Target, a bacterial DUF4298 domain-containing protein: MKATLTIEEFPIIRDALKREMALLEAKLQLIKEEVNGFEKRFNMSSSKFIQDFEQGILGDDQAFFEWWGLVRGAIKLEEKMSKIKAVLSS

Starting nanobody (VHH): QVQLQESGGGLVQAGGSLRLSCAVSGSIFRTHAIGWYRQAPGKQREFVASIRDDGNTNYRDSVKGRFTISRDNAKNTVYLQMNSLKPEDTAVYYCNAHKVGGSITGPPEDYWGQGTQVTVSS

A model of the two together, with the target as the first chain:
């Protein structure tokens, strides 16, 4: 059996990661509110949009580049949050 | 088991009309936006039109004014009325259902029909 140090043994780091997680959750919620307008306007979920847009299936609309940037930003935020969550659970 | 079954394709002369139908499994009819994509030989698939359960519609610019998407909630069926058809509308038309309100970052939850051929002769 391998001894594993847990995040609970480093309270300053654990608290900093919890604060960072709360900030990232707030940013993600703001992105979700912004993309909601695009999803209603174009009758399409963002997950379908990103797939279809990046494959060139959709026509041209200037709003698609803004929507694309928001969805890509959300993906990056969720990747970072996943890494922090894994550390906090260890 | 989820099923999408297209019908109504065929051969028509330019200027003519066709109505496509997509019969949709009742389990997804109200939770998914239902729509049409098309793919001509040697070309990339493209979006045509979609409709939500609330009746909200979206169209590709090149078909606006000629195509109309509608739904019959009693029959779990979506229709694409295609008027003023042109040779460039020749394609296999696919019905698609994609779940609305899902995660913005996960893979899409969608289903595809087998397609119906539409051929518009000059």
């Amino acid at each position: 059996m391998k001894a594993t140090l847990t995040i609970e043994e480093f309270p300053i780091i654990r608290d900093a990661l919890k604060r960072e997680m709360a900030l990232l959750e707030a940013k993600l919620q703001l992105i979700k509110e912004e993309v909601n307008g695009f999803e209603k306007r174009f009758n399409m979920s963002s997950s379908k949009f990103i797939q279809d847009f990046e494959q060139g299936i959709l026509g041209d609309d200037q709003a698609f580049f803004e929507w694309w940037g928001l969805v890509r930003g959300a993906i990056k935020l969720e990747e970072k949050m996943s890494k922090i969550k894994a550390v906090l659970s260890s | 088991q989820v099923q999408l079954q297209e019908s109504g394709g065929g051969l028509v002369q330019a200027g003519g009309s066709l109505r496509l139908s997509c019969a949709v499994s009742g389990s997804i009819f109200r939770t998914h936006a239902i729509g049409w994509y098309r793919q001509a030989p040697g070309k990339q698939r493209e979006f045509v039109a979609s409709i939500r359960d609330d009746g909200n519609t979206n169209y590709r610019d090149s078909v606006k004014g000629r195509f109309t998407i509608s739904r019959d909630n009693a029959k779990n069926t979506v229709y694409l009325q295609m008027n003023s058809l042109k040779p460039e509308d020749t394609a296999v038309y696919y019905c698609n259902a994609h779940k609305v309100g899902g995660s913005i970052t996960g893979p899409p939850e969608d289903y595809w029909g087998q397609g119906t051929q539409v051929t518009v002769s000059s």

The site centred on the target's loop from Asn43 to Ser45 and its flanking helices. The nanobody's CDR2 hydrogen-bonded to target Lys40, Phe42 and Asn43, while its framework met target Asp52, Gln55, Ile57 and Leu58. CDR3 ran past target Met44 and Lys48 and reached a helical patch at Ala74, Ile75 and Glu78. Numbering is sequential along each chain and follows no antibody scheme. All structures and effects on binding were computed, not measured.

The first mutant, Ile104Phe in CDR3, was predicted to weaken binding. Isoleucine had rested against target Val35, Ser46 and Ala74. A rigid aromatic ring may fit that space poorly, but the mutant could not be placed reliably on the target, so the cause stayed uncertain. The starting sequence remained the working design.

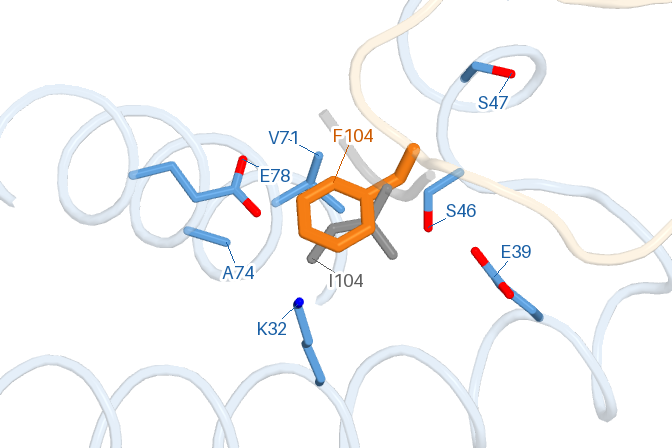
Ile104Phe, with the old side chain in gray, the new one in orange and target residues, including Lys32, Ser46 and Ala74, in blue. Here and below, any dashes link polar atoms that lie close in one sampled model; some don't hold up in repeat predictions, and the text doesn't count them.

With Thr105Phe, next along CDR3, the modelled interface improved. Threonine had touched target Ala74, Ile75 and Glu78 and hydrogen-bonded to the glutamate. Phenylalanine gave up that bond, kept those neighbours and reached target Leu28. Covering more of this largely nonpolar patch probably outweighed the loss. In CDR2, Asn56 gained a hydrogen bond to target Asn43, while Ser50 and Asn58 lost theirs to target Asn43 and the Phe42 backbone, respectively. The swap was kept.

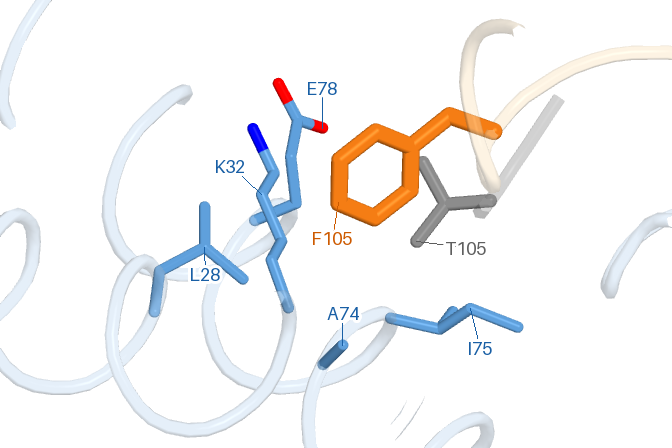
Thr105Phe beside target Leu28, Lys32, Ala74, Ile75 and Glu78.

Ile104Tyr was expected to be a weaker binder than the new working design, in which the isoleucine leaned only on target Ser46. Tyrosine lay against target Lys32, Val71, Ala74, Ile75 and Glu78 and hydrogen-bonded to Glu78, but binder Phe105 lost its contact with target Leu28. The neighbouring rings may have competed for the same patch. Ile104 stayed.

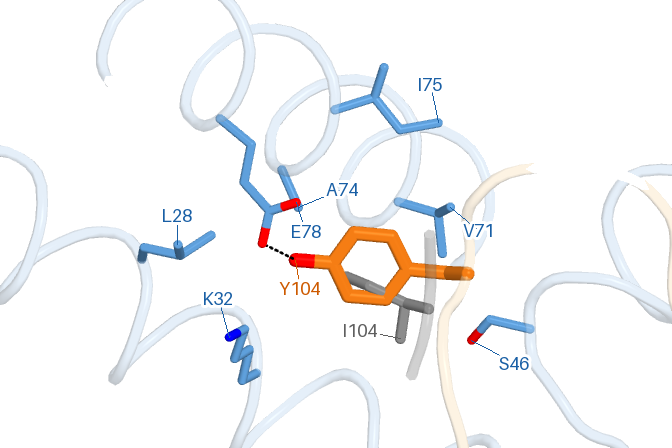
Ile104Tyr among target Leu28, Lys32, Ser46, Val71, Ala74, Ile75 and Glu78.

Predicted binding was far weaker for Gly106Pro, which was discarded. This CDR3 glycine had only grazed target Ser47, and the mutant gave no dependable model of the complex. Proline restricts the backbone and lacks an amide hydrogen, so placing it directly before binder Pro107 and Pro108 may have distorted the loop that presents Phe105.

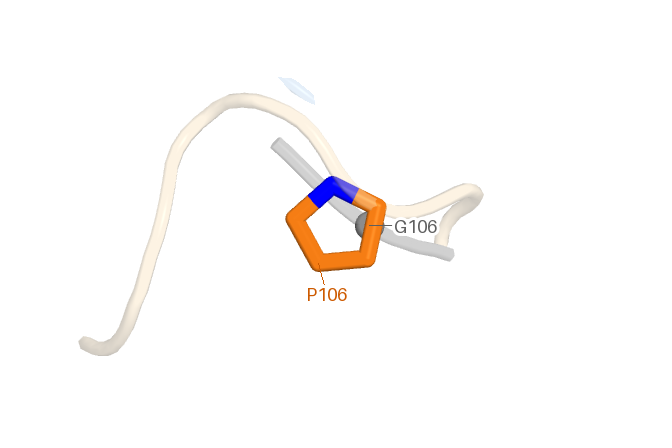
Gly106Pro, with no target residue near enough to be drawn.

The modelled interface deteriorated with Phe105Val. Valine still met target Ile75 and Glu78 but fell short of Leu28 and Ala74. The CDR2 hydrogen bonds shifted back toward their starting pattern, and binder Ile104 regained target Val35, without making up the difference. Nonpolar character alone seemed insufficient without the ring's reach, and Phe105 was retained.

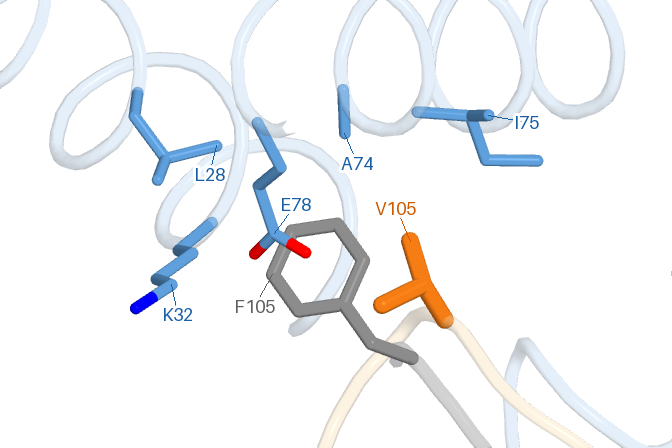
Phe105Val facing target Leu28, Lys32, Ala74, Ile75 and Glu78.

Gly101Tyr in CDR3 was predicted to be neutral and was not adopted. Glycine had brushed target Ser45, and the much larger tyrosine only skimmed Ser45 and Glu39, apparently finding nowhere to bury its ring. Nearby, binder Val100 settled against target Asn43, and binder Ile104 traded target Ser46 for Ala74.

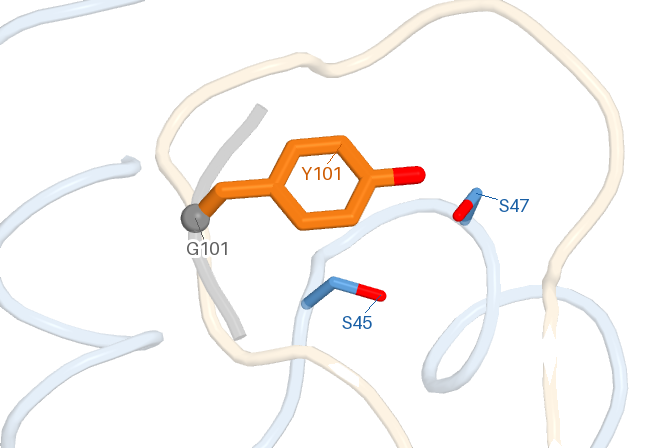
Gly101Tyr near target Ser45 and Ser47.

Phe105Leu was predicted to be deleterious. Like valine, leucine held on to target Ile75 and Glu78 and lost Leu28 and Ala74; binder Ile104 also came away from target Ser46. The agreement between these aliphatic swaps suggested that a broad, flat ring spans this patch better. The working design kept its phenylalanine.

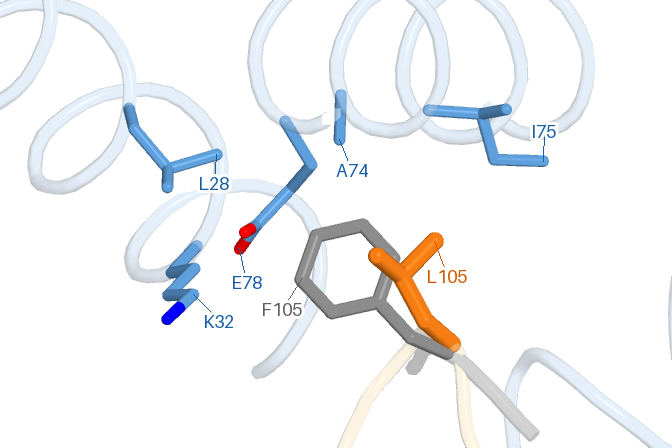
Phe105Leu with target Leu28, Lys32, Ala74, Ile75 and Glu78.

In CDR1, Ala33Val left predicted binding about the same. Either side chain sat against target Asn43, so the extra methyl groups found no new partner. Framework Tyr37 gained packing and a hydrogen bond with target Lys48, while binder Asn56 lost its bond to the backbone of target Lys40. These shifts may have cancelled, and Ala33 was left in place.

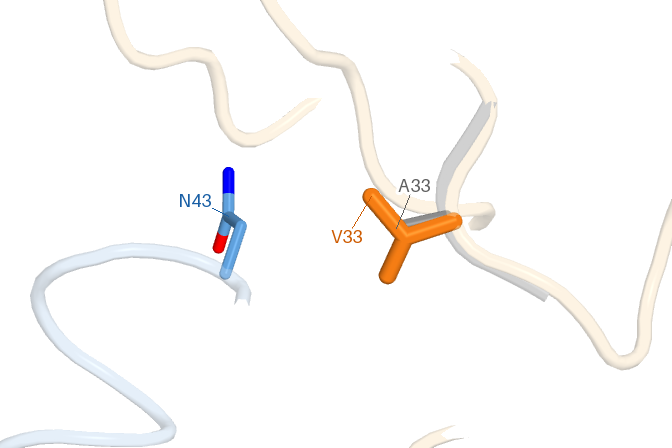
Ala33Val next to target Asn43.

The CDR3 swap Val100Leu was predicted to strengthen binding. Valine had made only glancing contact with target Asn43, whereas the longer leucine lay against target Met44. Methionine's flexible, nonpolar side chain is a natural partner for leucine, and this contact probably accounted for the gain, even though binder Asn56 lost its hydrogen bond to the target's Lys40 backbone. Leu100 joined Phe105 in the working design.

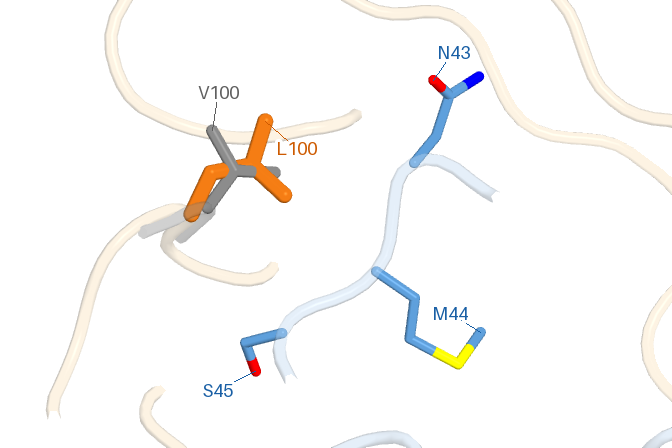
Val100Leu alongside target Asn43, Met44 and Ser45.

The Ser50Asn mutant, in CDR2, was expected to be a stronger binder and became the working design. Serine had scarcely reached target Phe42 and Asn43. Asparagine hydrogen-bonded to the backbone of both and to the Asn43 side chain, and also packed against that residue. Binder Arg52 gained a bond to target Asn43, and binder Asn56 recovered its bond to the target's Lys40 backbone. The amide, both a donor and an acceptor, seemed to have the length needed to tie this polar network together.

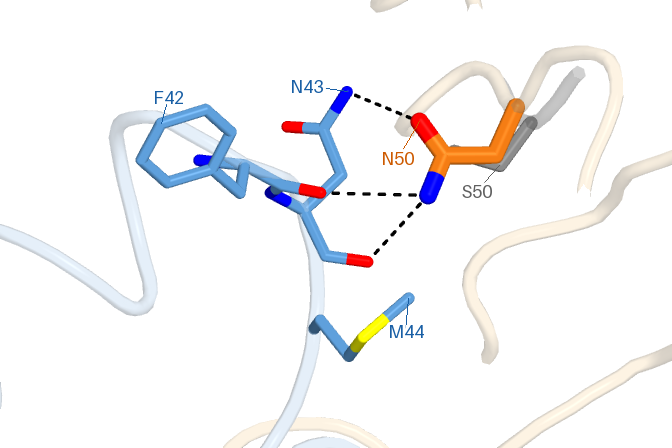
Ser50Asn beside target Phe42, Asn43 and Met44.

Asn50Phe made the modelled interface deteriorate sharply. The ring could not replace the amide's hydrogen bonds and hardly met target Asn43. Binder Ala33 also lost target Asn43, and binder Arg52 let go of target Lys40. New contacts from binder Tyr37 to target Lys48 and from binder Asn58 to target Asn43 did not compensate. Nonpolar bulk appeared ill suited to this polar spot, so Asn50 stayed.

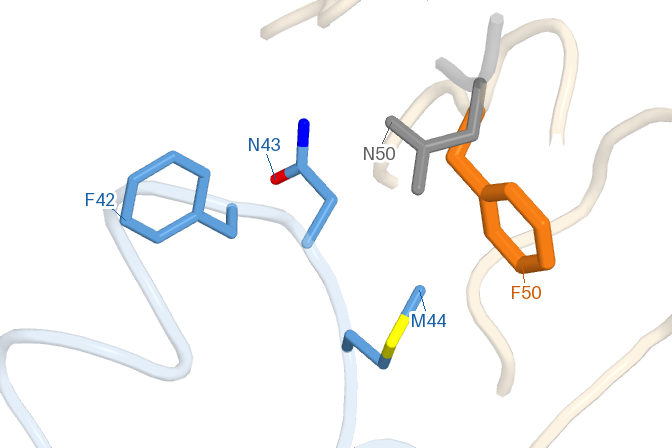
Asn50Phe with target Phe42, Asn43 and Met44.

Arg52Tyr, also in CDR2, was predicted to be strongly deleterious and was dropped. Arginine had lain along target Lys40, hydrogen-bonding to its backbone and to target Asn43. No trustworthy arrangement of the mutant complex emerged, leaving the tyrosine's contacts unknown. Plausibly, a stiff ring with a single hydroxyl could not stand in for a long, flexible side chain rich in donors.

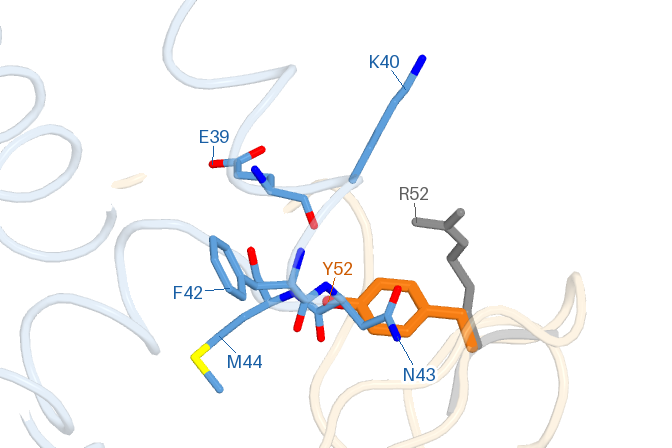
Arg52Tyr laid onto the earlier design's pose, with target Glu39, Lys40, Phe42, Asn43 and Met44.

Predicted binding was essentially unchanged by Asn58Ser. The smaller serine preserved this CDR2 position's contact with target Phe42, suggesting that the amide was dispensable here. Binder Asn56 gained packing against target Asn43, while binder Arg52 lost its hydrogen bond to the same residue. The swap was not carried forward.

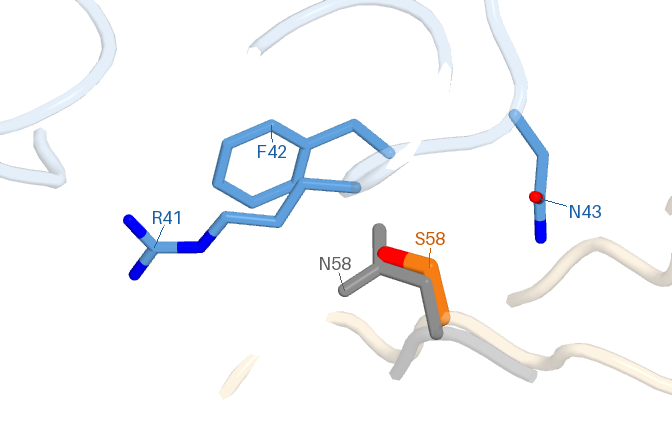
Asn58Ser near target Arg41, Phe42 and Asn43.

Back in CDR3, Gly106Glu was expected to bind about as well as the working design. Glycine's faint contact with target Ser47 became a hydrogen bond, made through the binder's backbone. The carboxylate found no partner, which may explain why the added charge brought no advantage. Gly106 was retained.

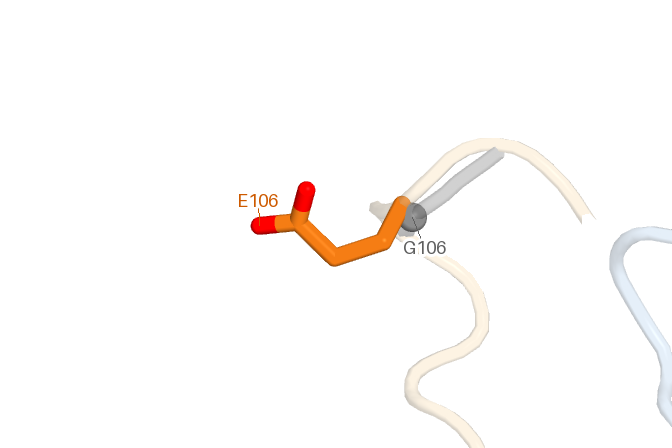
Gly106Glu, with no target residue within drawing distance.

The modelled interface neither improved nor deteriorated with Asn56Gln in CDR2. Glutamine reproduced asparagine's hydrogen bonds to the backbone of target Lys40 and to target Asn43, including the one from its own backbone. The position apparently had room for an extra methylene but gained nothing from it, and Asn56 stayed.

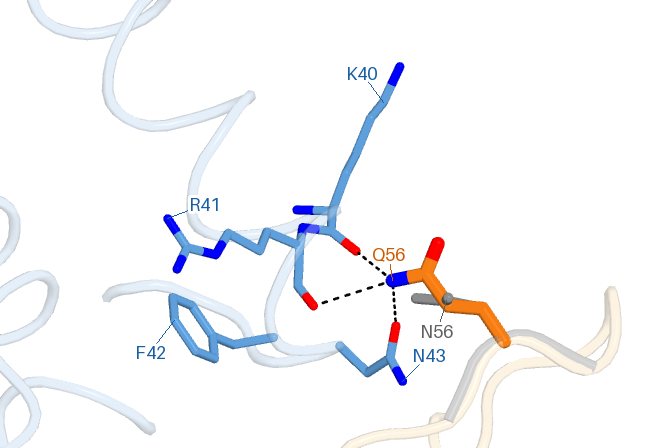
Asn56Gln beside target Lys40, Arg41, Phe42 and Asn43.

Ile104Leu was predicted to be neutral and was set aside. Isoleucine's contact with target Ser46 gave way to light touches on target Lys32, Val35, Glu39, Ser46, Ser47 and Ala74. Taken with the phenylalanine and tyrosine mutants, this suggested that the position accepts a medium aliphatic side chain more readily than an aromatic one.

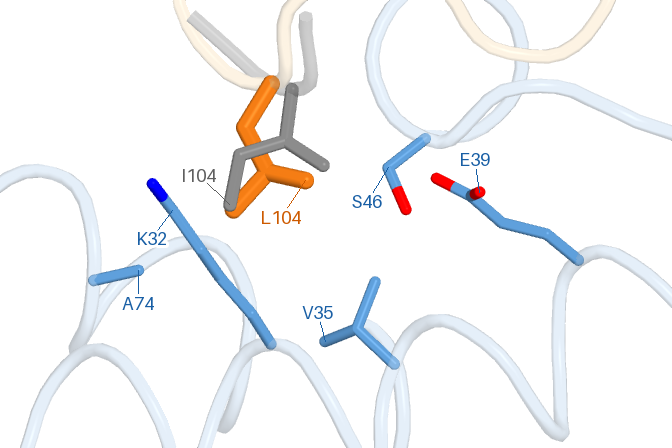
Ile104Leu among target Lys32, Val35, Glu39, Ser46 and Ala74.

Gly106Ala made no appreciable difference to predicted binding and was not kept. Like glutamate, alanine formed a hydrogen bond from its backbone to target Ser47, which glycine had only brushed. Since both were tolerated, the earlier loss with proline probably reflected its unusual backbone more than any need for glycine.

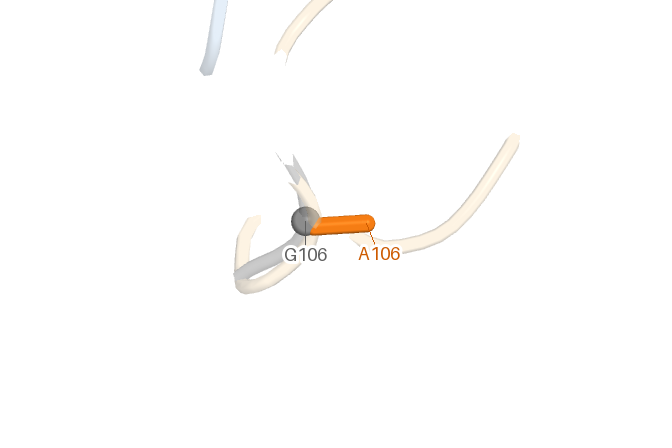
Gly106Ala, with no target residue close enough to appear.

For Pro107Ser, predicted binding held level. Proline and serine alike sat at the fringe of the interface, just within reach of target Ser47. Neither the ring's rigidity nor a hydroxyl seemed to matter much at this point in CDR3, and the working design was unchanged.

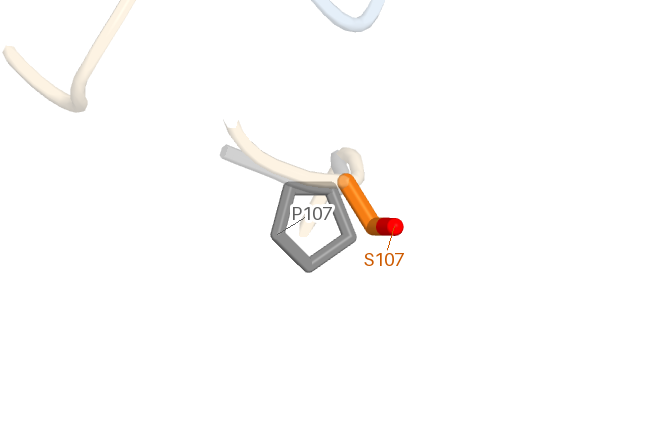
Pro107Ser, with no target residue near enough to be shown.

Asn50Thr was predicted to weaken binding greatly and was rejected. Threonine only grazed target Phe42 and Asn43, making none of asparagine's hydrogen bonds. As in the phenylalanine mutant, binder Ala33 lost target Asn43 and binder Arg52 lost target Lys40. Polarity alone thus seemed inadequate: like serine, threonine was probably too short, and its branching may also have disturbed its neighbours.

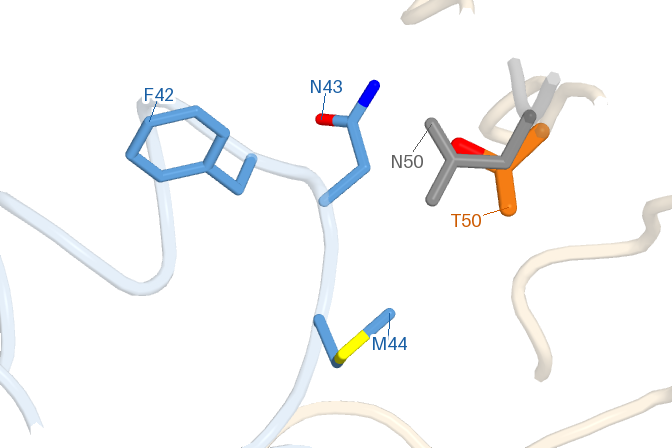
Asn50Thr facing target Phe42, Asn43 and Met44.

The best design overall carried Ser50Asn, Val100Leu and Thr105Phe. It was expected to be a far stronger binder than the starting nanobody, and its interface was modelled with confidence.

Final nanobody: QVQLQESGGGLVQAGGSLRLSCAVSGSIFRTHAIGWYRQAPGKQREFVANIRDDGNTNYRDSVKGRFTISRDNAKNTVYLQMNSLKPEDTAVYYCNAHKLGGSIFGPPEDYWGQGTQVTVSS

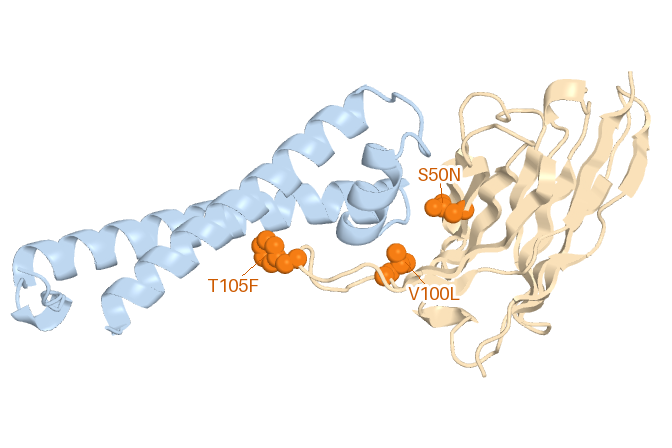
The whole final complex, with the target in pale blue, the binder in pale orange and the side chains that differ from the start as orange spheres.

Against this target, the predictions favored a polar network around target Asn43 and the nearby backbone of Lys40 and Phe42. On the binder, that meant asparagine at 50, arginine at 52 and an amide at 56, where asparagine and glutamine served equally. They also favored nonpolar side chains with enough reach: leucine at 100 to meet target Met44, and phenylalanine at 105 to span target Leu28, Ala74, Ile75 and Glu78.

Other modelled contacts persisted from start to finish but were never tested by a swap. Framework Tyr37, Gln44, Phe47 and Arg60 held the target's stretch from Asp52 to Leu58. In CDR3, His98 and Pro108 lay against target Lys48, and Asp110 formed a salt bridge with it.

The predictions disfavored phenylalanine or threonine at binder position 50, tyrosine at 52, aromatic rings at 104, smaller aliphatic side chains at 105 and proline at 106. They were indifferent to the swaps tried at 33, 58, 101 and 107, and to alanine or glutamate at 106. Added size was favored where it brought a side chain to a chemically matched partner, and extra contacts alone did not ensure stronger predicted binding.